# Shaping a nanobody against a bacterial HEPN domain-containing protein

The target is a bacterial HEPN domain-containing protein: MDAKRSLVRNWIMKARRDLLSAKKLARGKELYLDTAIYHCQQLAEKVIKGWLVYNDIPFSKTHDLRLLVALAAETETRFNEWLDAAEQITPYATAYRYPGEVLEPTEEEYQKVFKAAVDFYGFVCSLLPPELTVP

The starting nanobody, numbered sequentially along its chain, is: QVQLQESGGGLVQPGGSLRLSCAASGRTFGIAVGSWFRQAPGKEREFVATAIFSSGKIFYADSVQGRFTVSRDNAKNTVYLQMNSLKPEDTAVYYCAIIAWDYDYDLTHYWGQGTQVTVSS

Predicted complex (target, then binder):
């Protein structure tokens, strides 16, 4: 496997670790939804960055999924279907990570973001060769 | 590493139809994503179709839009590609990829070894 394909796989593997982290933090006796929802944003950010690397599309250091999805849509127009999801997920790069008036999202808020991020992850993986999306 | 064997390929006349399928086995309890790719001789593998079943979003390559349909049967852990109005340019090896939930709430990726589809008079 060449260096570019290895880098793409590493991005997908890191995104998968964010997926698993979110699931662990959002279940069990104690829920850590503030941290879990952050990992949902990280999952989406990393998976699209993997796709951008695969397609040789340079991108700036950003957590803003709206910018990344719009950039990807210039090459792959099906990303336009995900602009609403990108808007929904982007705030959680920073929300609840620092002290503020509201300390945690509700379970309903978390579940909506988790679903959007997992669906987006599945979509992006479907655009890649299968051998790059398995561990 | 889980691999699949696609079925339903073969030789068909232009304008004909074929139905491809691939089944996940093992510890899966739901198909999240079903995808189809194809590769013609001397060409790179290209996207054909993907269904994100939980969201209901289904995507097709422009070259197959309106002619091909992706679906699933969760009872059989199977994804289908119905191919209608086939053209010679649809000739390729077709590959299935499945992303499914296992009982540990992990996503398991399955991919196939391919099945030949030949559209010729």
């Amino acid at each position: 496997m060449d260096a570019k394909r290895s880098l793409v796989r590493n991005w997908i593997m890191k995104a998968r670790r964010d997926l698993l982290s979110a699931k662990k933090l959002a279940r069990g006796k104690e829920l850590y939804l503030d941290t879990a929802i952050y990992h949902c944003q990280q999952l989406a950010e990393k998976v699209i960055k993997g796709w951008l690397v695969y397609n040789d599309i340079p991108f700036s250091k950003t957590h803003d999924l709206r910018l990344l999805v719009a950039l990807a849509a210039e090459t792959e127009t099906r990303f336009n279907e995900w602009l609403d999801a990108a808007e929904q997920i982007t705030p959680y790069a920073t929300a609840y990570r620092y002290p503020g008036e509201v300390l945690e999202p509700t379970e309903e808020e978390y579940q909506k973001v988790f679903k959007a991020a997992v669906d987006f992850y599945g979509f992006v993986c479907s655009l890649l060769p299968p051998e790059l999306t398995v561990p | 590493q889980v691999q699949l064997q696609e079925s339903g390929g073969g030789l068909v006349q232009p304008g004909g139809s074929l139905r491809l399928s691939c089944a996940a086995s093992g510890r899966t309890f739901g198909i999240a994503v079903g995808s189809w790719f194809r590769q013609a001789p001397g060409k790179e593998r290209e996207f054909v179709a993907t269904a994100i079943f939980s969201s209901g979003k289904i995507f097709y390559a422009d070259s197959v839009q309106g002619r091909f349909t992706v679906s699933r049967d969760n009872a059989k852990n199977t994804v289908y590609l119905q191919m209608n109005s086939l053209k010679p340019e649809d000739t390729a090896v077709y590959y299935c990829a499945i992303i499914a939930w296992d009982y540990d709430y992990d996503l398991t990726h399955y991919w196939g070894q391919g099945t030949q589809v030949t559209v010729s008079s």

All structures and binding effects here come from computation rather than measurement.

## CDR2 and the end of CDR3

The binder's Ser54, in CDR2, hydrogen-bonds to the target's Asp119. What happens to binding in the S54D variant? It is predicted to fall sharply, so the starting design remains the running best. No reliable pose emerges, plausibly because a hydrogen-bond donor has become a negative charge facing another.

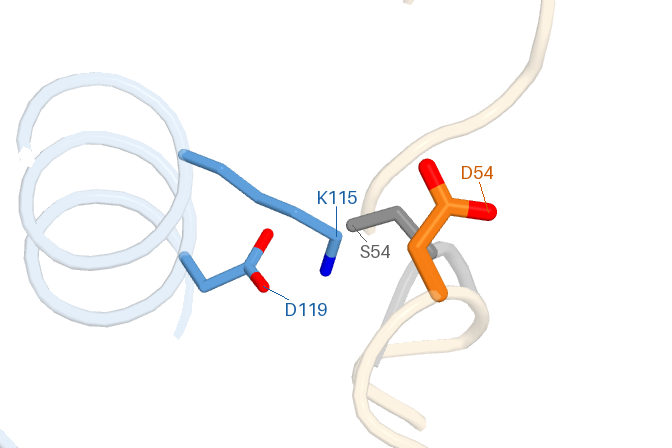
S54D beside target Lys115 and Asp119, with the old side chain gray, the new one orange and target residues blue. Each close-up shows one of several predicted models, with close polar atoms joined by dashes; only those that persist from model to model count as bonds in the text.

Next door, the binder's Ser55 grazes target Lys115 and Asp119. Should the S55T variant bind worse than the running best? Yes, far worse, by prediction. Its placement is uncertain, but threonine's extra methyl may crowd this turn.

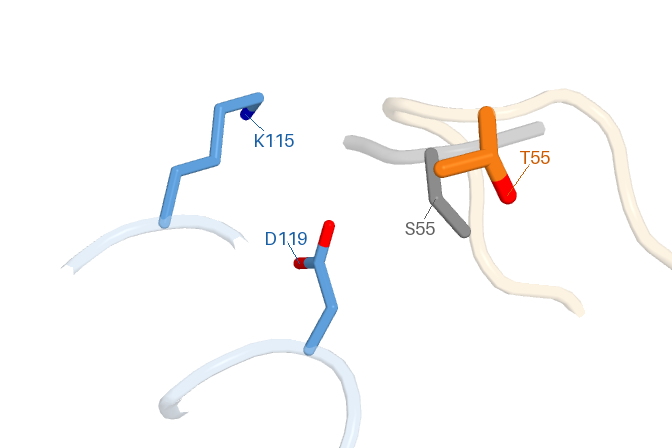
S55T with target Lys115 and Asp119.

In CDR3, His109 hydrogen-bonds to the backbone and side chain of target Thr133 and rests against that residue and Val134. Would you keep the H109F variant or drop it? Drop it; predicted binding suffers badly. The complex is too uncertain to read. Phenylalanine is larger and cannot make those hydrogen bonds, and either difference might matter.

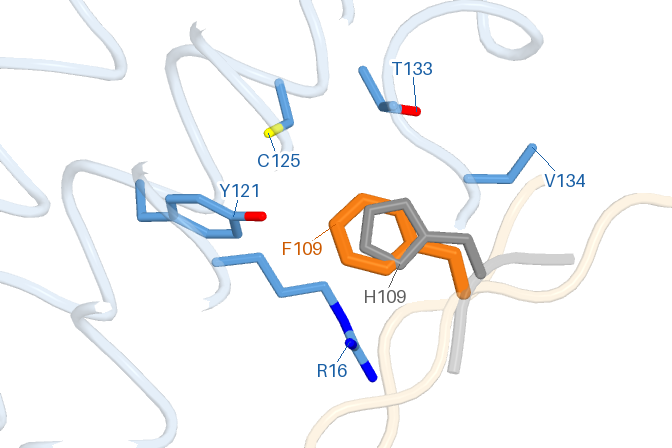
H109F with target Arg16, Tyr121, Cys125, Thr133 and Val134.

Return to the binder's Ser55, at the fringe of target Lys115 and Asp119. What does S55N do to binding? It likely goes down a long way. Again there is no dependable pose. Asparagine is polar like serine, so polarity alone seems insufficient here.

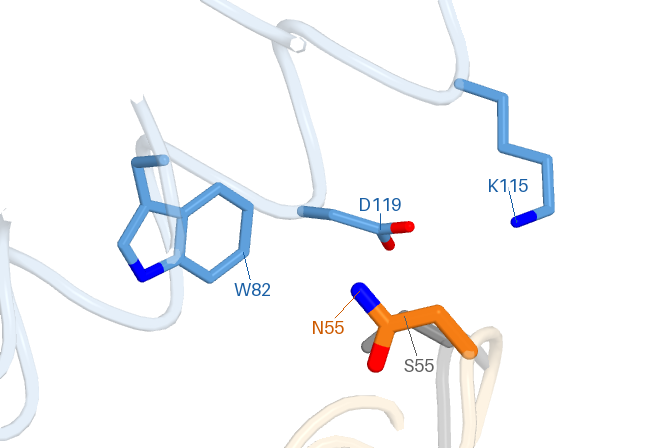
S55N with target Trp82, Lys115 and Asp119.

Phe59 of CDR2 lies against target Arg78, Glu81, Trp82 and Phe123. Should we expect the F59Y variant to bind worse than the running best? Yes, worse, though the predicted loss is milder than the earlier ones. Its contacts cannot be assigned, but the added hydroxyl may be hard to accommodate beside the target's aromatic rings.

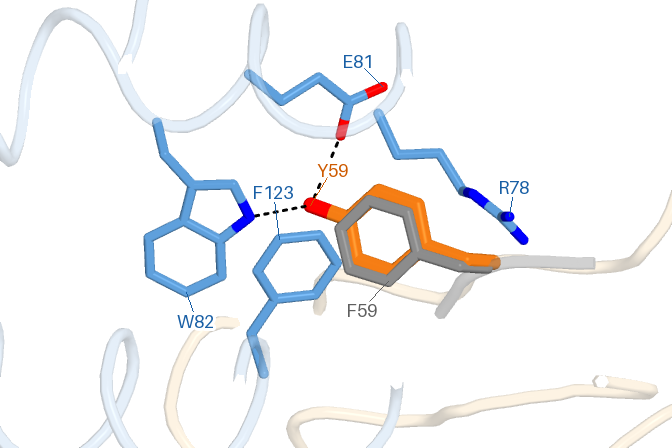
F59Y with target Arg78, Glu81, Trp82 and Phe123.

## CDR1 and the body of CDR3

Gly30, in CDR1, makes no lasting contact with the target. Is the G30S variant one to keep or to drop? Keep it; predicted binding improves, and it becomes the running best. Ser30 has no steady contact either, although the binder's framework Trp111 now reaches target Val134. Serine might restrain the loop, but the local contacts do not explain the gain.

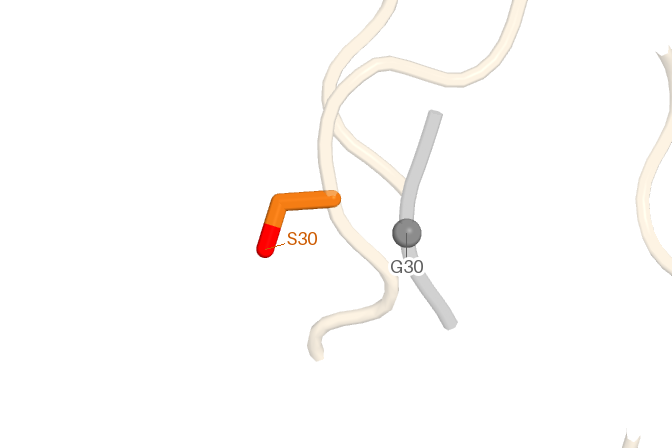
G30S, with no target residue close enough to draw.

Ile99 of CDR3 sits against target Gly122. What happens to binding with I99V? It likely drops steeply. The variant has no trustworthy pose. Glycine leaves a hollow on a helix surface, and valine may be too short to fill it.

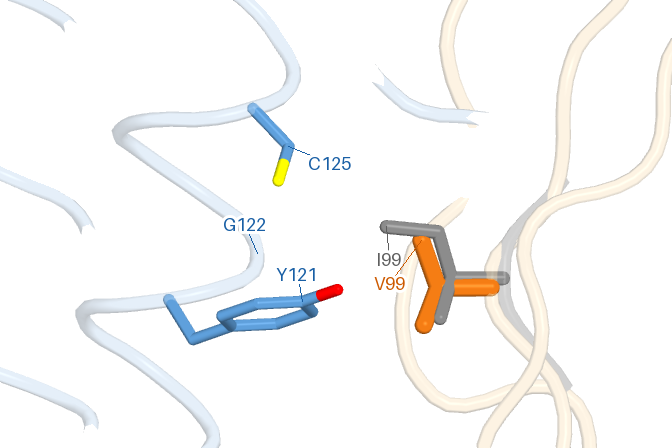
I99V with target Tyr121, Gly122 and Cys125.

Further along CDR3, Thr108 only brushes target Arg16. Should the T108L variant bind worse than the running best? No, it is expected to bind better, and the replacement is carried forward with G30S. Leu108 finds no steady partner. Elsewhere, binder Ser54 loses a backbone hydrogen bond to target Lys115, binder His109 its bond to the side chain of target Thr133, and binder Trp111 its contact with target Val134. These changes leave the improvement unexplained.

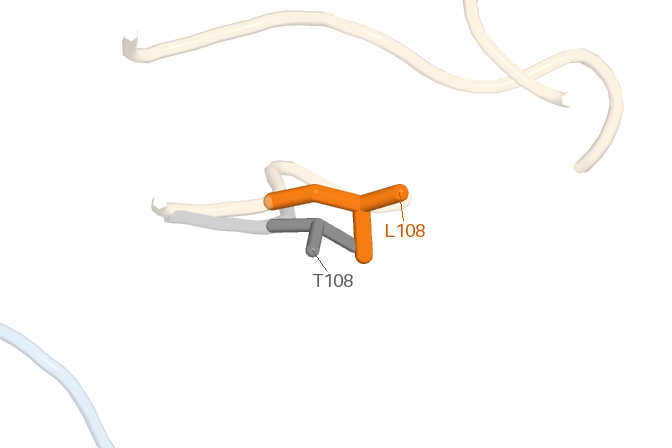
T108L, with no target residue close enough to draw.

The binder's neighboring Leu107 leans on target Tyr121, and its backbone hydrogen-bonds to target Arg16. Would you keep L107Q or drop it? Drop it; modelled binding suffers greatly. Gln107 merely skims Arg16. The binder gains contacts from Arg45 to target Pro130 and from Ile99 to target Tyr121, plus a salt bridge from Asp104 to target Arg27. These apparently cannot make up for losing a hydrophobic anchor.

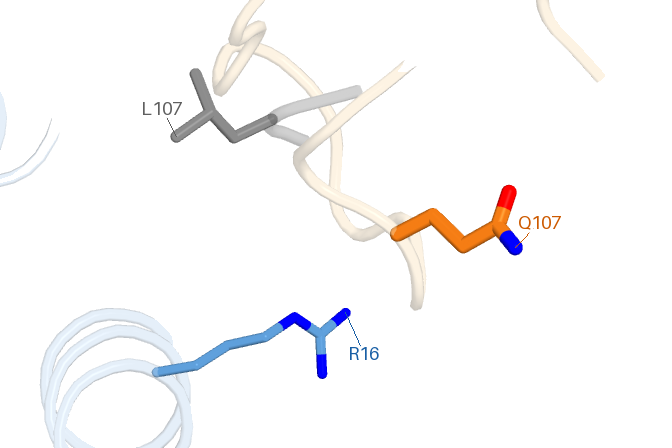
L107Q near target Arg16, with the old binder laid onto the new pose.

## Back to CDR2

Recall that the binder's Phe59 contacts target Arg78, Glu81, Trp82 and Phe123. Where does binding go in the F59D variant? It likely goes far down. No convincing pose is found. Aspartate removes the ring and would put a negative charge near Glu81. Taken with tyrosine, this suggests that the patch prefers a wholly nonpolar side chain.

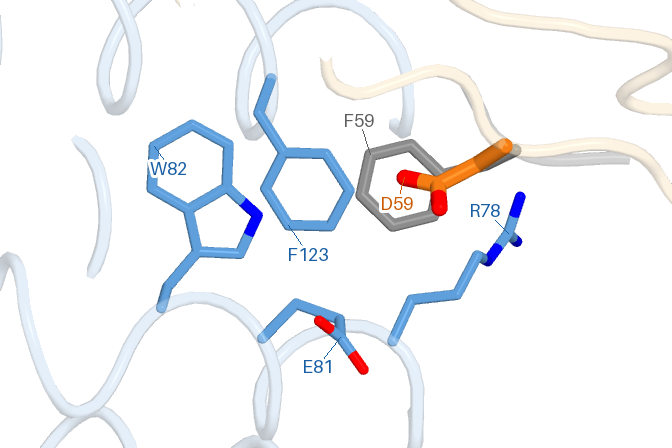
F59D with target Arg78, Glu81, Trp82 and Phe123.

The binder's Ser54 still hydrogen-bonds to target Asp119. With G30S/T108L in place, should S54D bind worse than the running best? Yes, the prediction is again far worse. This time there is a pose, in which Asp54 has lost the bond and just grazes target Lys115, consistent with repulsion between the two aspartates.

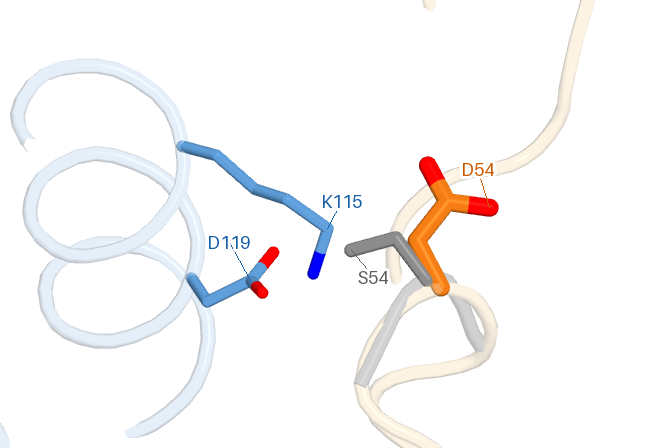
S54D with target Lys115 and Asp119.

The binder's Ser55 still makes only glancing contact with target Lys115 and Asp119. Do we keep the S55I variant or drop it? We drop it; computed binding is much poorer. Ile55 reaches target Trp82, but the binder's Ile52, Lys57 and Phe59 lose contact with target Asp119, Trp82 and Phe123, respectively. Threonine, asparagine and isoleucine are all larger than serine, so extra bulk here probably unseats CDR2.

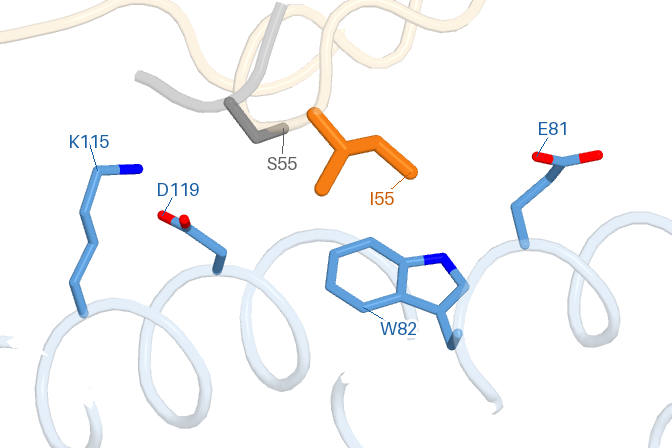
S55I with target Glu81, Trp82, Lys115 and Asp119.

## Across CDR3 and CDR1

Tyr105 of CDR3 hydrogen-bonds through its backbone to target Lys23. What happens to binding in the Y105G variant? It likely goes up, making this the running best. Gly105 only lightly touches Lys23, while the binder's Trp101 gains contact with target Leu19. The tyrosine ring seems dispensable, and glycine's flexibility may let the loop settle more favorably.

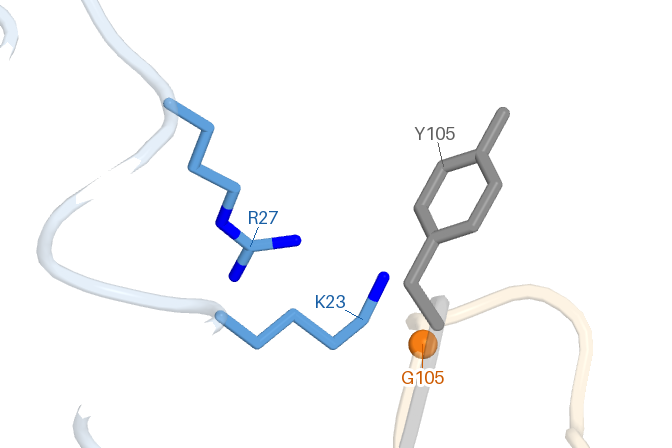
Y105G with target Lys23 and Arg27.

The binder's His109 now hydrogen-bonds to the backbone of target Thr133 and lies along Thr133, Val134 and Pro135. Should H109P bind worse than the running best? No, it is predicted to bind better, and we carry it forward.

Pro109 retains only the Val134 contact. Elsewhere, binder Lys57 meets target Glu81, binder Ile99 meets target Gly122, and the backbone of binder Gly105 bonds to target Lys23. The binder's Arg45 loses its salt bridge to target Glu131, and its Thr50 loses both packing and a hydrogen bond with target Ser126. Histidine's hydrogen bonds thus appear dispensable. Compact proline may set a useful loop shape, whereas phenylalanine may have been too bulky.

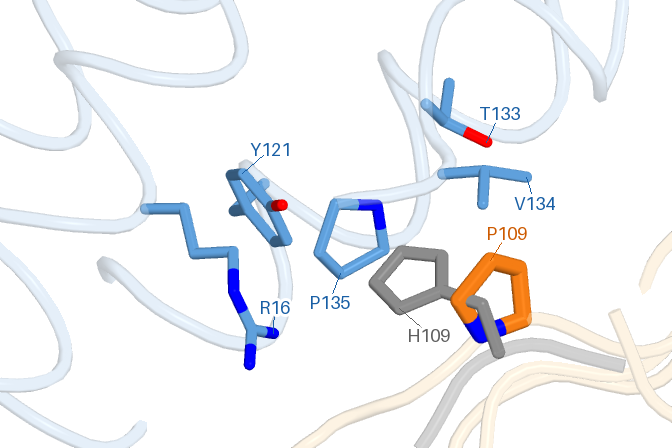
H109P with target Arg16, Tyr121, Thr133, Val134 and Pro135.

Ala32, in CDR1, has no stable contact with the target. Would you keep the A32H variant or drop it? Keep it; predicted binding improves. His32 nestles against target Val118 and Asp119, hydrogen-bonding to the backbone of the first and the side chain of the second. Its polar ring probably bridges a gap that alanine cannot span.

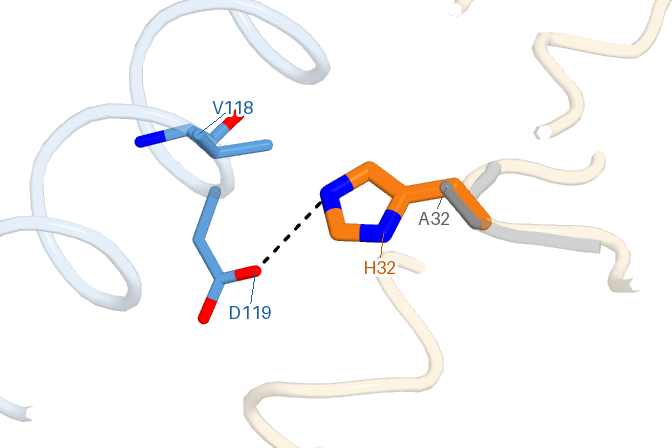
A32H with target Val118 and Asp119.

## The whole interface

The best design overall carries G30S/A32H/Y105G/T108L/H109P. It is predicted to bind far better than the start, and its interface is modelled with confidence.

Its sequence is: QVQLQESGGGLVQPGGSLRLSCAASGRTFSIHVGSWFRQAPGKEREFVATAIFSSGKIFYADSVQGRFTVSRDNAKNTVYLQMNSLKPEDTAVYYCAIIAWDYDGDLLPYWGQGTQVTVSS

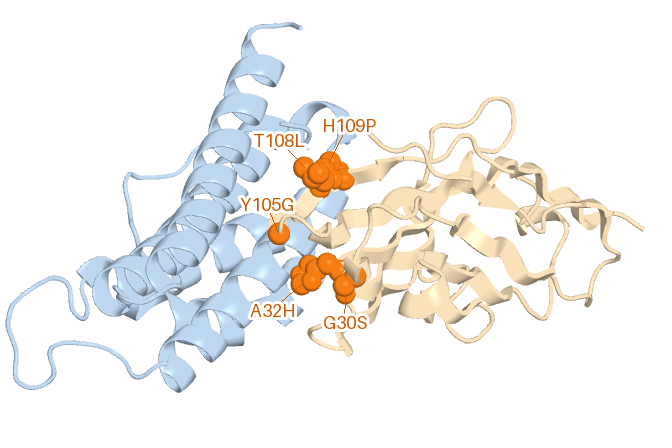
The final complex, with the target pale blue, the binder pale orange and side chains that differ from the start as orange spheres.

So what does this target want? Along its helix from Lys115 to Cys125, the predictions favor hydrogen-bond donors facing Asp119, supplied by binder His32 and Ser54. They also favor nonpolar cover, with binder Val33 and Ile99 over target Gly122, and binder Trp101 against target Val118 and Leu19. Around target Trp82 and Phe123, binder Ile52 and Phe59 provide hydrophobic packing.

In CDR3, the favored arrangement keeps Leu107 against target Tyr121 and Asp106 paired with target Arg16. It has glycine at binder position 105, proline at 109, and leucine at 108, which touches target Pro135 in the final complex. These, like Ser30 in CDR1, may act mainly through loop shape.

On the binder, the predictions argue against a negative charge at 54, extra bulk at 55, polar groups at 59 or 107, a shorter side chain at 99, and phenylalanine at 109.